The site considered here on YjbR, a protein from Actinomycetes, poses a problem of mixed chemistry. Tryptophan, methionine and aliphatic side chains lie among arginines, glutamates and a histidine, so a binder must cover nonpolar surface while finding partners for the polar groups it takes out of water. Every binding outcome and structure described below comes from computation, not from measurement.

The target sequence is: MSATGDDVRAYALSLAETSEQFAWGMPIFRVAGKLFLTLPENETSMAVRCPAVDRDELVVAEPEKFWIAAHEANNPWVRVRLAALDDRDELEAIVLDSWRQAAPRHLLDDAE

The starting design, a 69-residue minibinder, is: NPNEKLTEEEAKELLRLVIEIYEEYEDELSEEQKDAFMLIGNFVEQRGGEITMEQVEEVLEAVRRILER

Predicted starting complex, target first:
């Protein structure tokens, strides 16, 4: 699919205690106050939390979809090219995984 | 001149500076402070040669405020 920032926004805001704000020239998303997603580059990509081992594997396996921004190399984040995603299920899985890494424990018990 | 824009090389130097400061202090930063550094990095990266001198001051002030906490 050719996913957009609106697709990301709609799904992210459906998740519990998730809010959008505008900061540093881009939309950002927090769950219970903790950052888990940004929409940089005029919403053509997103940055999401991703453990470094998993991130390195994704970049090798699917470089058309995933890359590492220089200033994020020492943090567990990965960049996702939205237009390259296969379908909505893939989009939602990536967003949800990031949300789960940031969400407080009481949300994880309920969301599972 | 607050409205004067950086060259592309100067913008790359600013991003490099932000990264170097982050790397120097990262062991002392909370998760919230690390997130704040990342957002500043995103701003510098995507603006490049569109960054004004006023915005350089905003970036540096934001970094300073993070480190003072």
């Amino acid at each position: 699919m050719s996913a957009t920032g609106d697709d990301v926004r709609a799904y992210a805001l459906s998740l519990a205690e998730t809010s959008e704000q505008f900061a540093w020239g881009m939309p950002i998303f927090r769950v219970a106050g903790k950052l888990f997603l940004t929409l940089p580059e005029n919403e053509t990509s997103m940055a999401v939390r991703c453990p470094a081992v998993d991130r390195d594997e994704l970049v090798v396996a699917e470089p058309e979809k995933f890359w590492i921004a220089a200033h994020e190399a020492n943090n567990p984040w990965v960049r996702v090219r939205l237009a390259a995603l296969d379908d909505r299920d893939e989009l939602e899985a990536i967003v949800l995984d990031s949300w789960r890494q940031a969400a407080p424990r009481h949300l994880l018990d309920d969301a599972e | 001149n607050p409205n004067e824009k950086l060259t592309e090389e100067e913008a790359k130097e600013l991003l490099r500076l932000v990264i170097e400061i982050y790397e120097e202090y990262e062991d002392e930063l909370s998760e919230e402070q690390k997130d704040a550094f990342m957002l500043i990095g995103n701003f510098v990266e995507q603006r490049g040669g569109e960054i004004t001198m006023e915005q350089v001051e905003e970036v540096l002030e934001a970094v300073r405020r993070i480190l003072e906490r």

Target residues are labelled as such throughout; all others belong to the binder. Its first helix lies against target Ala70, His71, Asn74 and Asn75, its second supplies most of the interface, and its third reaches target Trp24. Each mutant is made from the incumbent, the best design so far, and its changes are carried forward only if it replaces that design.

## Mutant 1: positions 19 and 23

Changing isoleucine 19 to threonine and glutamate 23 to serine leaves predicted binding about the same. The shorter side chains give up packing against target Ala70 and His71 and a hydrogen bond to target Asn74. Leu15 now meets target His71, which may compensate. The starting design remains the incumbent.

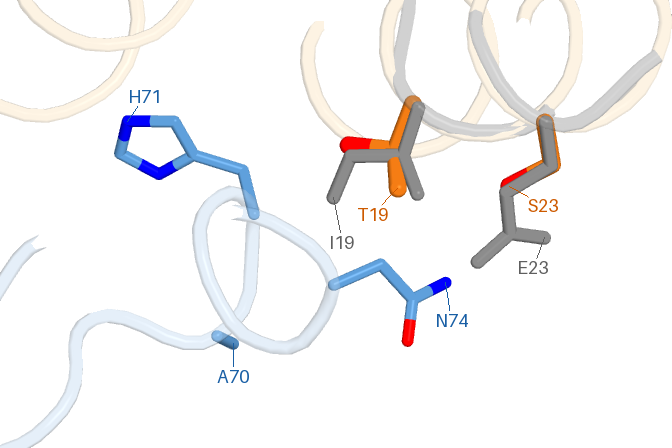
Isoleucine 19 to threonine and glutamate 23 to serine, with old side chains gray, new ones orange, and target Ala70, His71 and Asn74 blue. In every panel, a dashed line is a polar contact in that particular model; the text counts only contacts that most of the models share.

## Mutant 2: position 58

The calculation is indifferent to changing glutamate 58 to arginine. Either side chain only grazes target Trp24 from the third helix, so its charge probably counts for little.

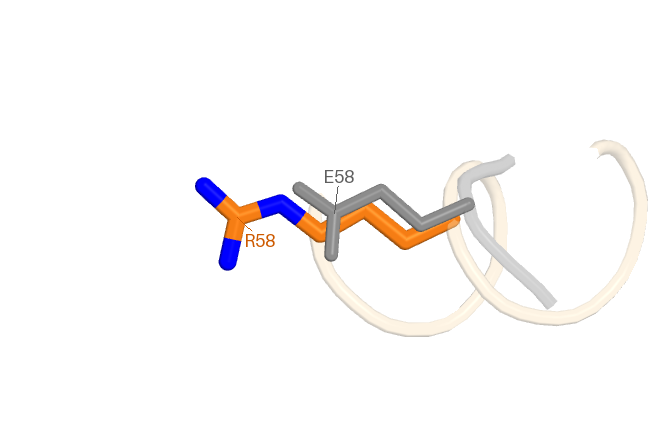
Glutamate 58 to arginine, with no target residue near enough to draw.

## Mutant 3: position 26

Shortening glutamate 26 to aspartate makes no appreciable difference to the modelled interaction. This first-helix residue loses only a marginal contact with target Asn74.

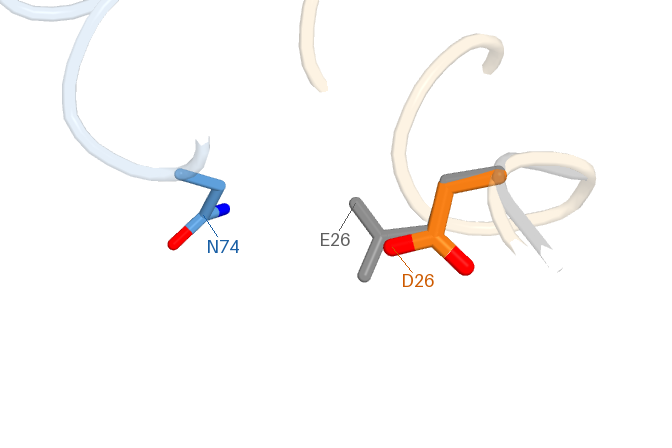
Glutamate 26 to aspartate, beside target Asn74.

## Mutant 4: positions 43 and 62

Phenylalanine 43 to glutamate, with alanine 62 to valine, is predicted to impair binding severely. Both original residues rest against target Trp24, and the mutant cannot be placed reliably on the target. A carboxylate is a poor substitute for a ring beside an indole, and valine may crowd it, but the effects cannot be separated.

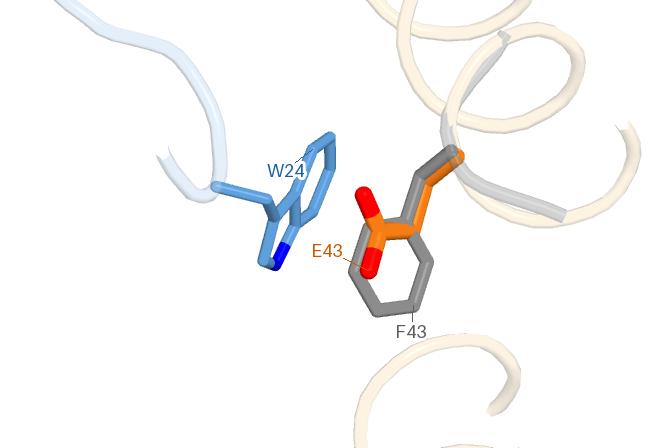
Phenylalanine 43 to glutamate, beside target Trp24.

## Mutant 5: positions 26 and 69

Glutamate 26 to leucine, with arginine 69 to glutamine, is favored by the calculation. The local contacts do not explain why: Leu26 still only skims target Asn74, and the terminal residue makes no lasting contact in either form. Elsewhere, Val59 gains packing against target Trp24, which may contribute. This mutant becomes the incumbent.

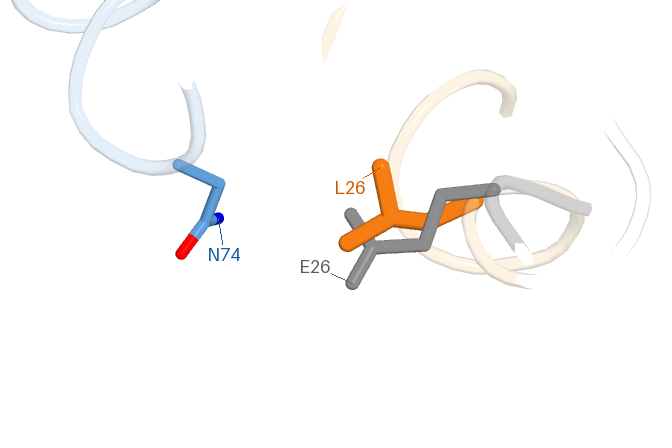
Glutamate 26 to leucine, beside target Asn74.

## Mutant 6: positions 40 and 46

With isoleucine 40 to phenylalanine and glutamine 46 to isoleucine, the modelled interaction gets much weaker. Ile46 touches target Pro40 and Glu41 but cannot reproduce the glutamine's hydrogen bond to the latter's backbone. Phe40 stays against target Trp24, while Ala62 loses that contact. Either the missing bond or crowding around the indole could be responsible.

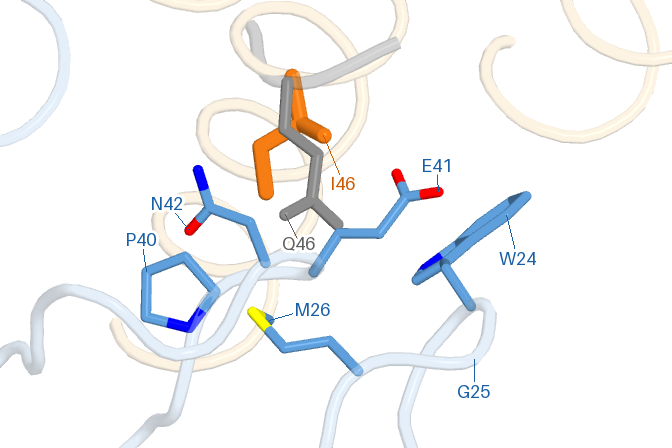
Glutamine 46 to isoleucine, with target residues including Trp24, Pro40 and Glu41.

## Mutant 7: positions 39 and 42

Leucine 39 to lysine, with asparagine 42 to tyrosine, is strongly disfavored by the calculation, and no dependable binding arrangement emerges. Leu39 normally sits among target Trp24, Ile28 and Leu35, while Asn42 hydrogen-bonds to target His71 and Arg79. Burying a charge at the first position or forcing a large ring into the second could each disrupt the centre of the interface.

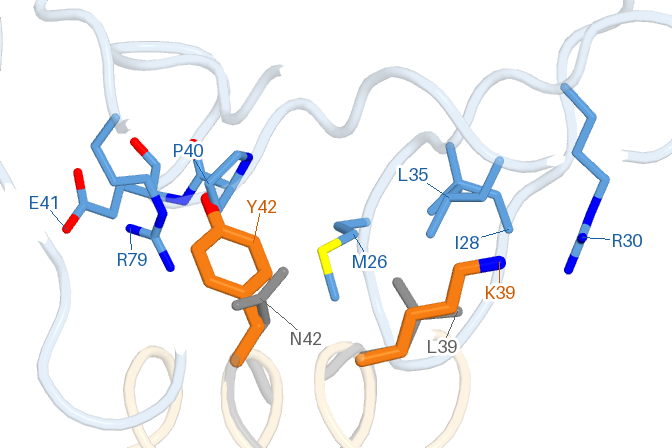
Leucine 39 to lysine and asparagine 42 to tyrosine, overlaid on the incumbent's pose near target Met26, Ile28, Leu35 and Arg79.

## Mutant 8: position 15

Changing leucine 15 to phenylalanine has little effect on predicted binding. The ring lies against target Ala70 and His71, where leucine scarcely reaches the histidine, yet this extra nonpolar contact appears insufficient by itself.

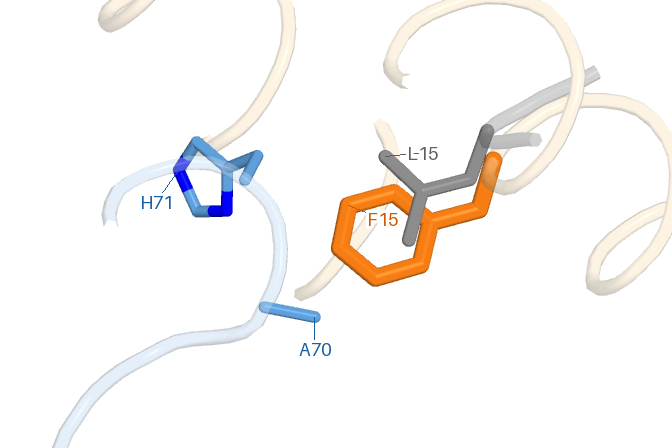
Leucine 15 to phenylalanine, beside target Ala70 and His71.

## Mutant 9: position 31

Glutamate 31 to glutamine is neither favored nor disfavored by the calculation. The glutamate makes only glancing contact with target Arg49 in the incumbent, whereas the amide hydrogen-bonds to target Asn75 and touches target Pro76. However, Tyr22 and Glu23 lose their bonds to target Asn75 and Asn74 respectively, suggesting a polar network rearranged without net gain.

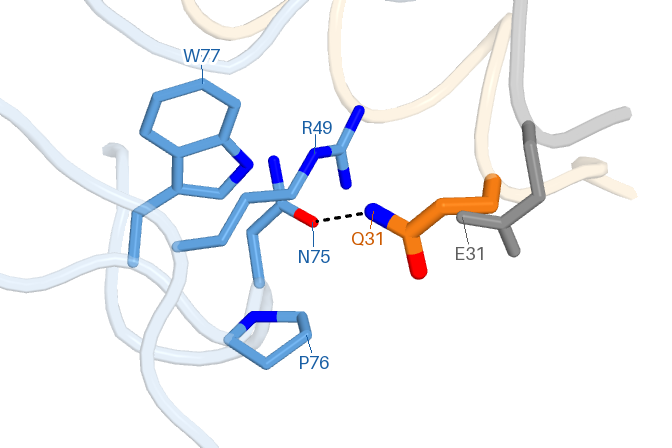
Glutamate 31 to glutamine, with target Arg49, Asn75, Pro76 and Trp77.

## Mutant 10: positions 40 and 43

The mutant combining isoleucine 40 to phenylalanine with phenylalanine 43 to glycine is predicted to bind far more weakly. Glycine removes the ring that covers target Trp24 and may also destabilize the second helix. Ala62 again loses this tryptophan, and the contacts that Phe40 and Gln55 make with it apparently cannot compensate.

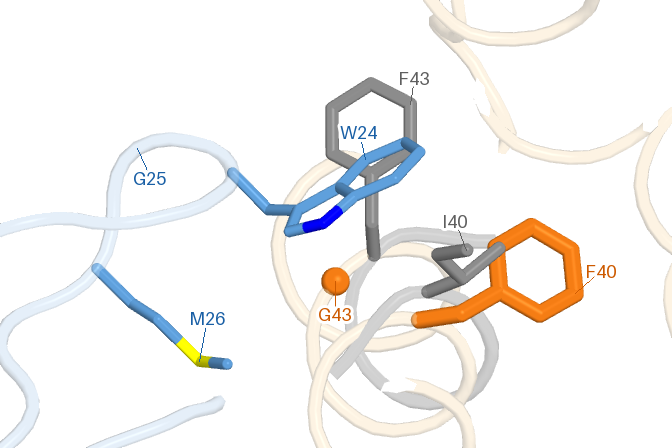
Isoleucine 40 to phenylalanine and phenylalanine 43 to glycine, with target Trp24, Gly25 and Met26.

## Mutant 11: position 23

Changing glutamate 23 to tyrosine is predicted to impair binding. A hydrogen bond to target Asn74 gives way to simple packing. Because the serine-containing first mutant loses that bond without evident cost, the ring's bulk may be the greater difficulty here.

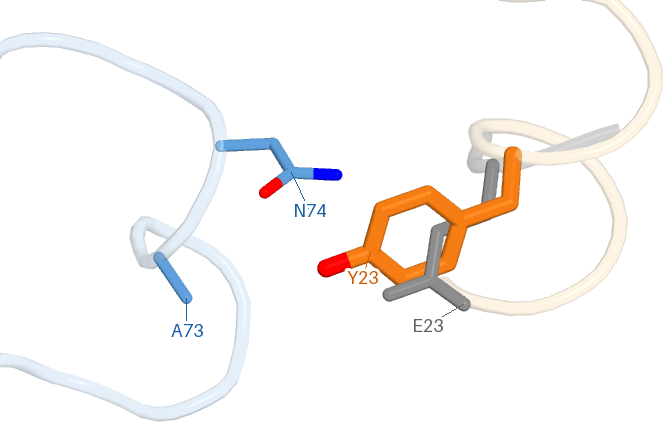
Glutamate 23 to tyrosine, beside target Ala73 and Asn74.

## Mutant 12: positions 35 and 41

After changing aspartate 35 to glutamine and glycine 41 to alanine, the modelled interaction gets weaker. Neutral Gln35 still touches target Leu35 but forfeits the salt bridge to target Arg49, which Glu31 takes up. The new methyl group meets target His71, and Asn42 loses its backbone hydrogen bond with that residue. Either change could be unseating the second helix.

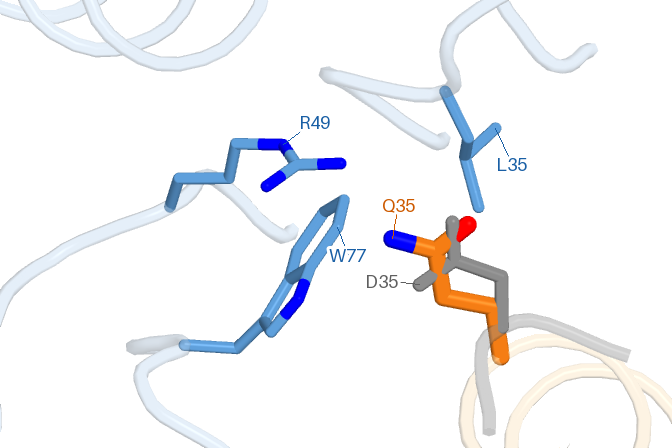
Aspartate 35 to glutamine, with target Leu35, Arg49 and Trp77.

## Mutant 13: position 42

Asparagine 42 to serine is predicted to improve binding, and the change joins the incumbent. Serine keeps the same packing against target Met26 and hydrogen bonds to target His71 and Arg79, so the contacts alone do not explain the gain. Plausibly, a compact hydroxyl satisfies these partners with less crowding.

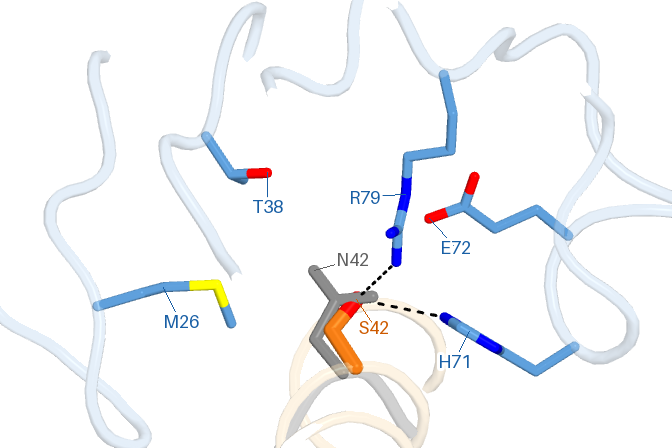
Asparagine 42 to serine, with target residues including Met26, His71 and Arg79.

## Mutant 14: position 40

Trimming isoleucine 40 to valine leaves the modelled interaction essentially unchanged. Valine still reaches target Trp24, so the extra carbon seems dispensable, though the incumbent keeps isoleucine.

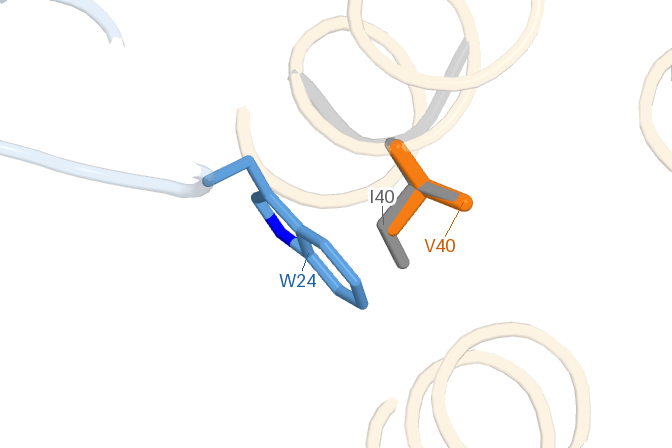
Isoleucine 40 to valine, beside target Trp24.

## Mutant 15: positions 45 and 62

Glutamate 45 to isoleucine, with alanine 62 to tyrosine, is heavily disfavored by the calculation, and the binder's placement becomes uncertain. Although Glu45 lies near the like charge of target Glu41, it touches target His71 and forms a salt bridge with target Arg79 that isoleucine cannot make. Tyrosine may also be too large for alanine's place against target Trp24.

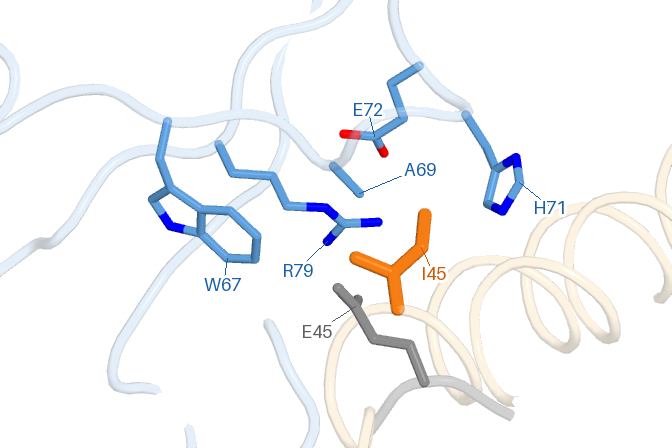
Glutamate 45 to isoleucine, with target residues including His71, Glu72 and Arg79.

## Mutant 16: positions 43 and 58

With phenylalanine 43 to leucine and glutamate 58 to aspartate, the design is predicted to bind much more weakly. Leu43 touches target Ala23, Trp24 and Met26, but Ile40 and Ala62 both lose the tryptophan. Since position 58 stays marginal and tolerates arginine, the missing aromatic ring is the likelier cause, although it is not tested alone.

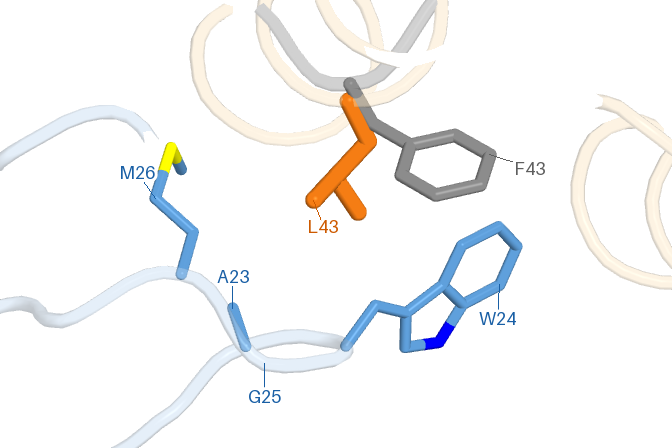
Phenylalanine 43 to leucine, with target Ala23, Trp24, Gly25 and Met26.

## Mutant 17: positions 15 and 38

Leucine 15 to tyrosine and methionine 38 to isoleucine give a design predicted to bind more tightly, which becomes the incumbent. Tyr15 covers target Ala70 and His71, as phenylalanine does, but also hydrogen-bonds to the histidine's backbone and side chain. Ile38 retains methionine's contacts with target Glu72 and Trp77 and adds packing and a backbone hydrogen bond with target His71. Fuller engagement of this histidine probably underlies the gain, though neither change can be credited separately.

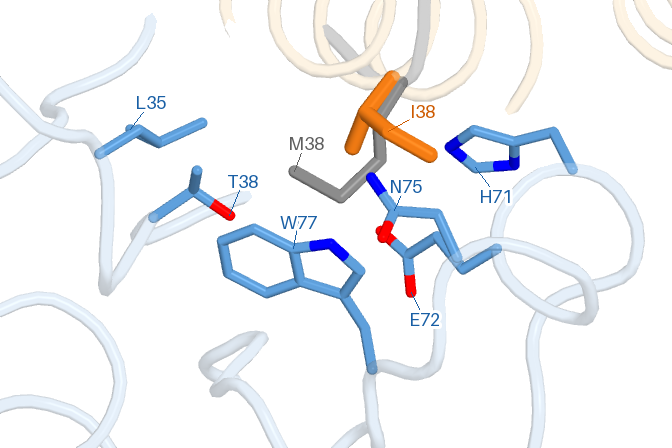
Methionine 38 to isoleucine, with target residues including His71, Glu72 and Trp77.

## Mutant 18: position 58

In this background, glutamate 58 to arginine leaves predicted binding level with the incumbent. Position 58 now rests against target Trp24 with either side chain, perhaps through the methylene groups that both possess.

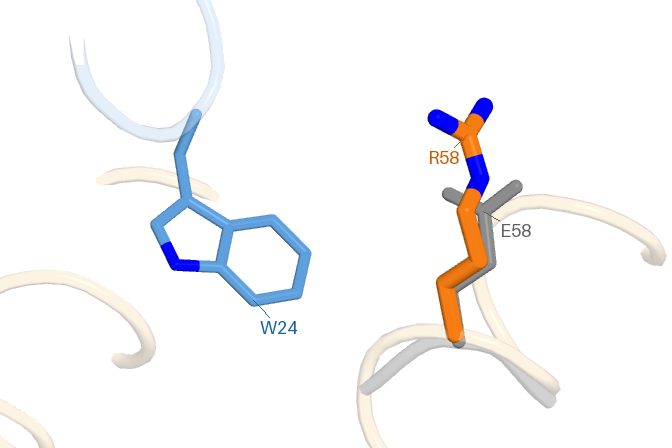
Glutamate 58 to arginine, beside target Trp24.

## Mutant 19: position 51

Isoleucine 51 to leucine is about neutral in the calculation. The change is conservative and lies in a loop, where neither residue keeps contact with the target.

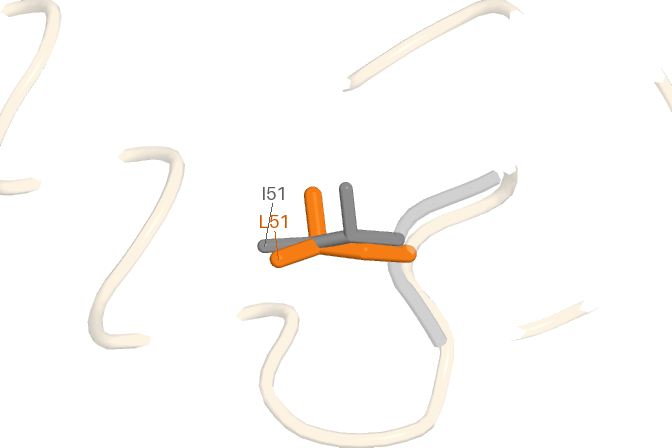
Isoleucine 51 to leucine, with no target residue near enough to draw.

## The resulting design and the preferences of the site

The best design is mutant 17, which is predicted to bind far more tightly than the starting design, with a confidently modelled interface. It carries leucine 15 to tyrosine, glutamate 26 to leucine, methionine 38 to isoleucine, asparagine 42 to serine and arginine 69 to glutamine.

Its sequence is: NPNEKLTEEEAKELYRLVIEIYEEYLDELSEEQKDAFILIGSFVEQRGGEITMEQVEEVLEAVRRILEQ

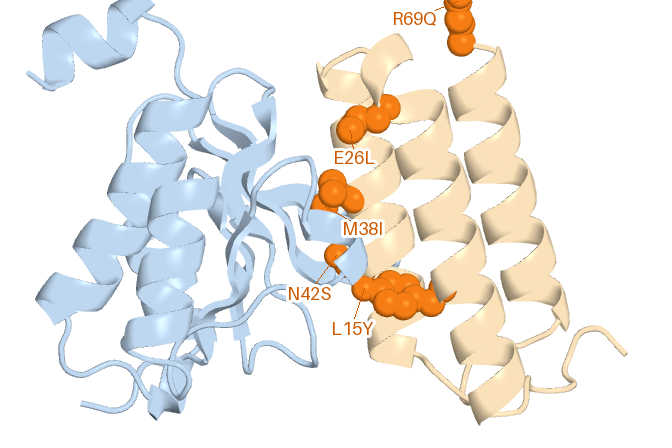
The final complex, with the target pale blue, the binder pale orange and the changed side chains as orange spheres.

The predictions favor a closely fitted nonpolar cluster around target Trp24: an aromatic ring at position 43, a branched aliphatic residue at 40 and a small one at 62, with Leu39 covering target Ile28 and Leu35 nearby. Around target His71 they favor packing combined with hydrogen bonds, supplied by Tyr15 and Ile38 together and by a small hydroxyl side chain at 42. The favored designs also retain acids at 35 and 45, opposite target Arg49 and Arg79, and a hydrogen-bonding glutamine at 46.

Positions 31, 51 and 58 tolerate the single changes tried. The calculation disfavors tyrosine at 23 and, on the less certain evidence of paired changes, loss of the ring at 43, a charge at 39, bulky rings at 40, 42 or 62, and removal of the acids that face the target's arginines.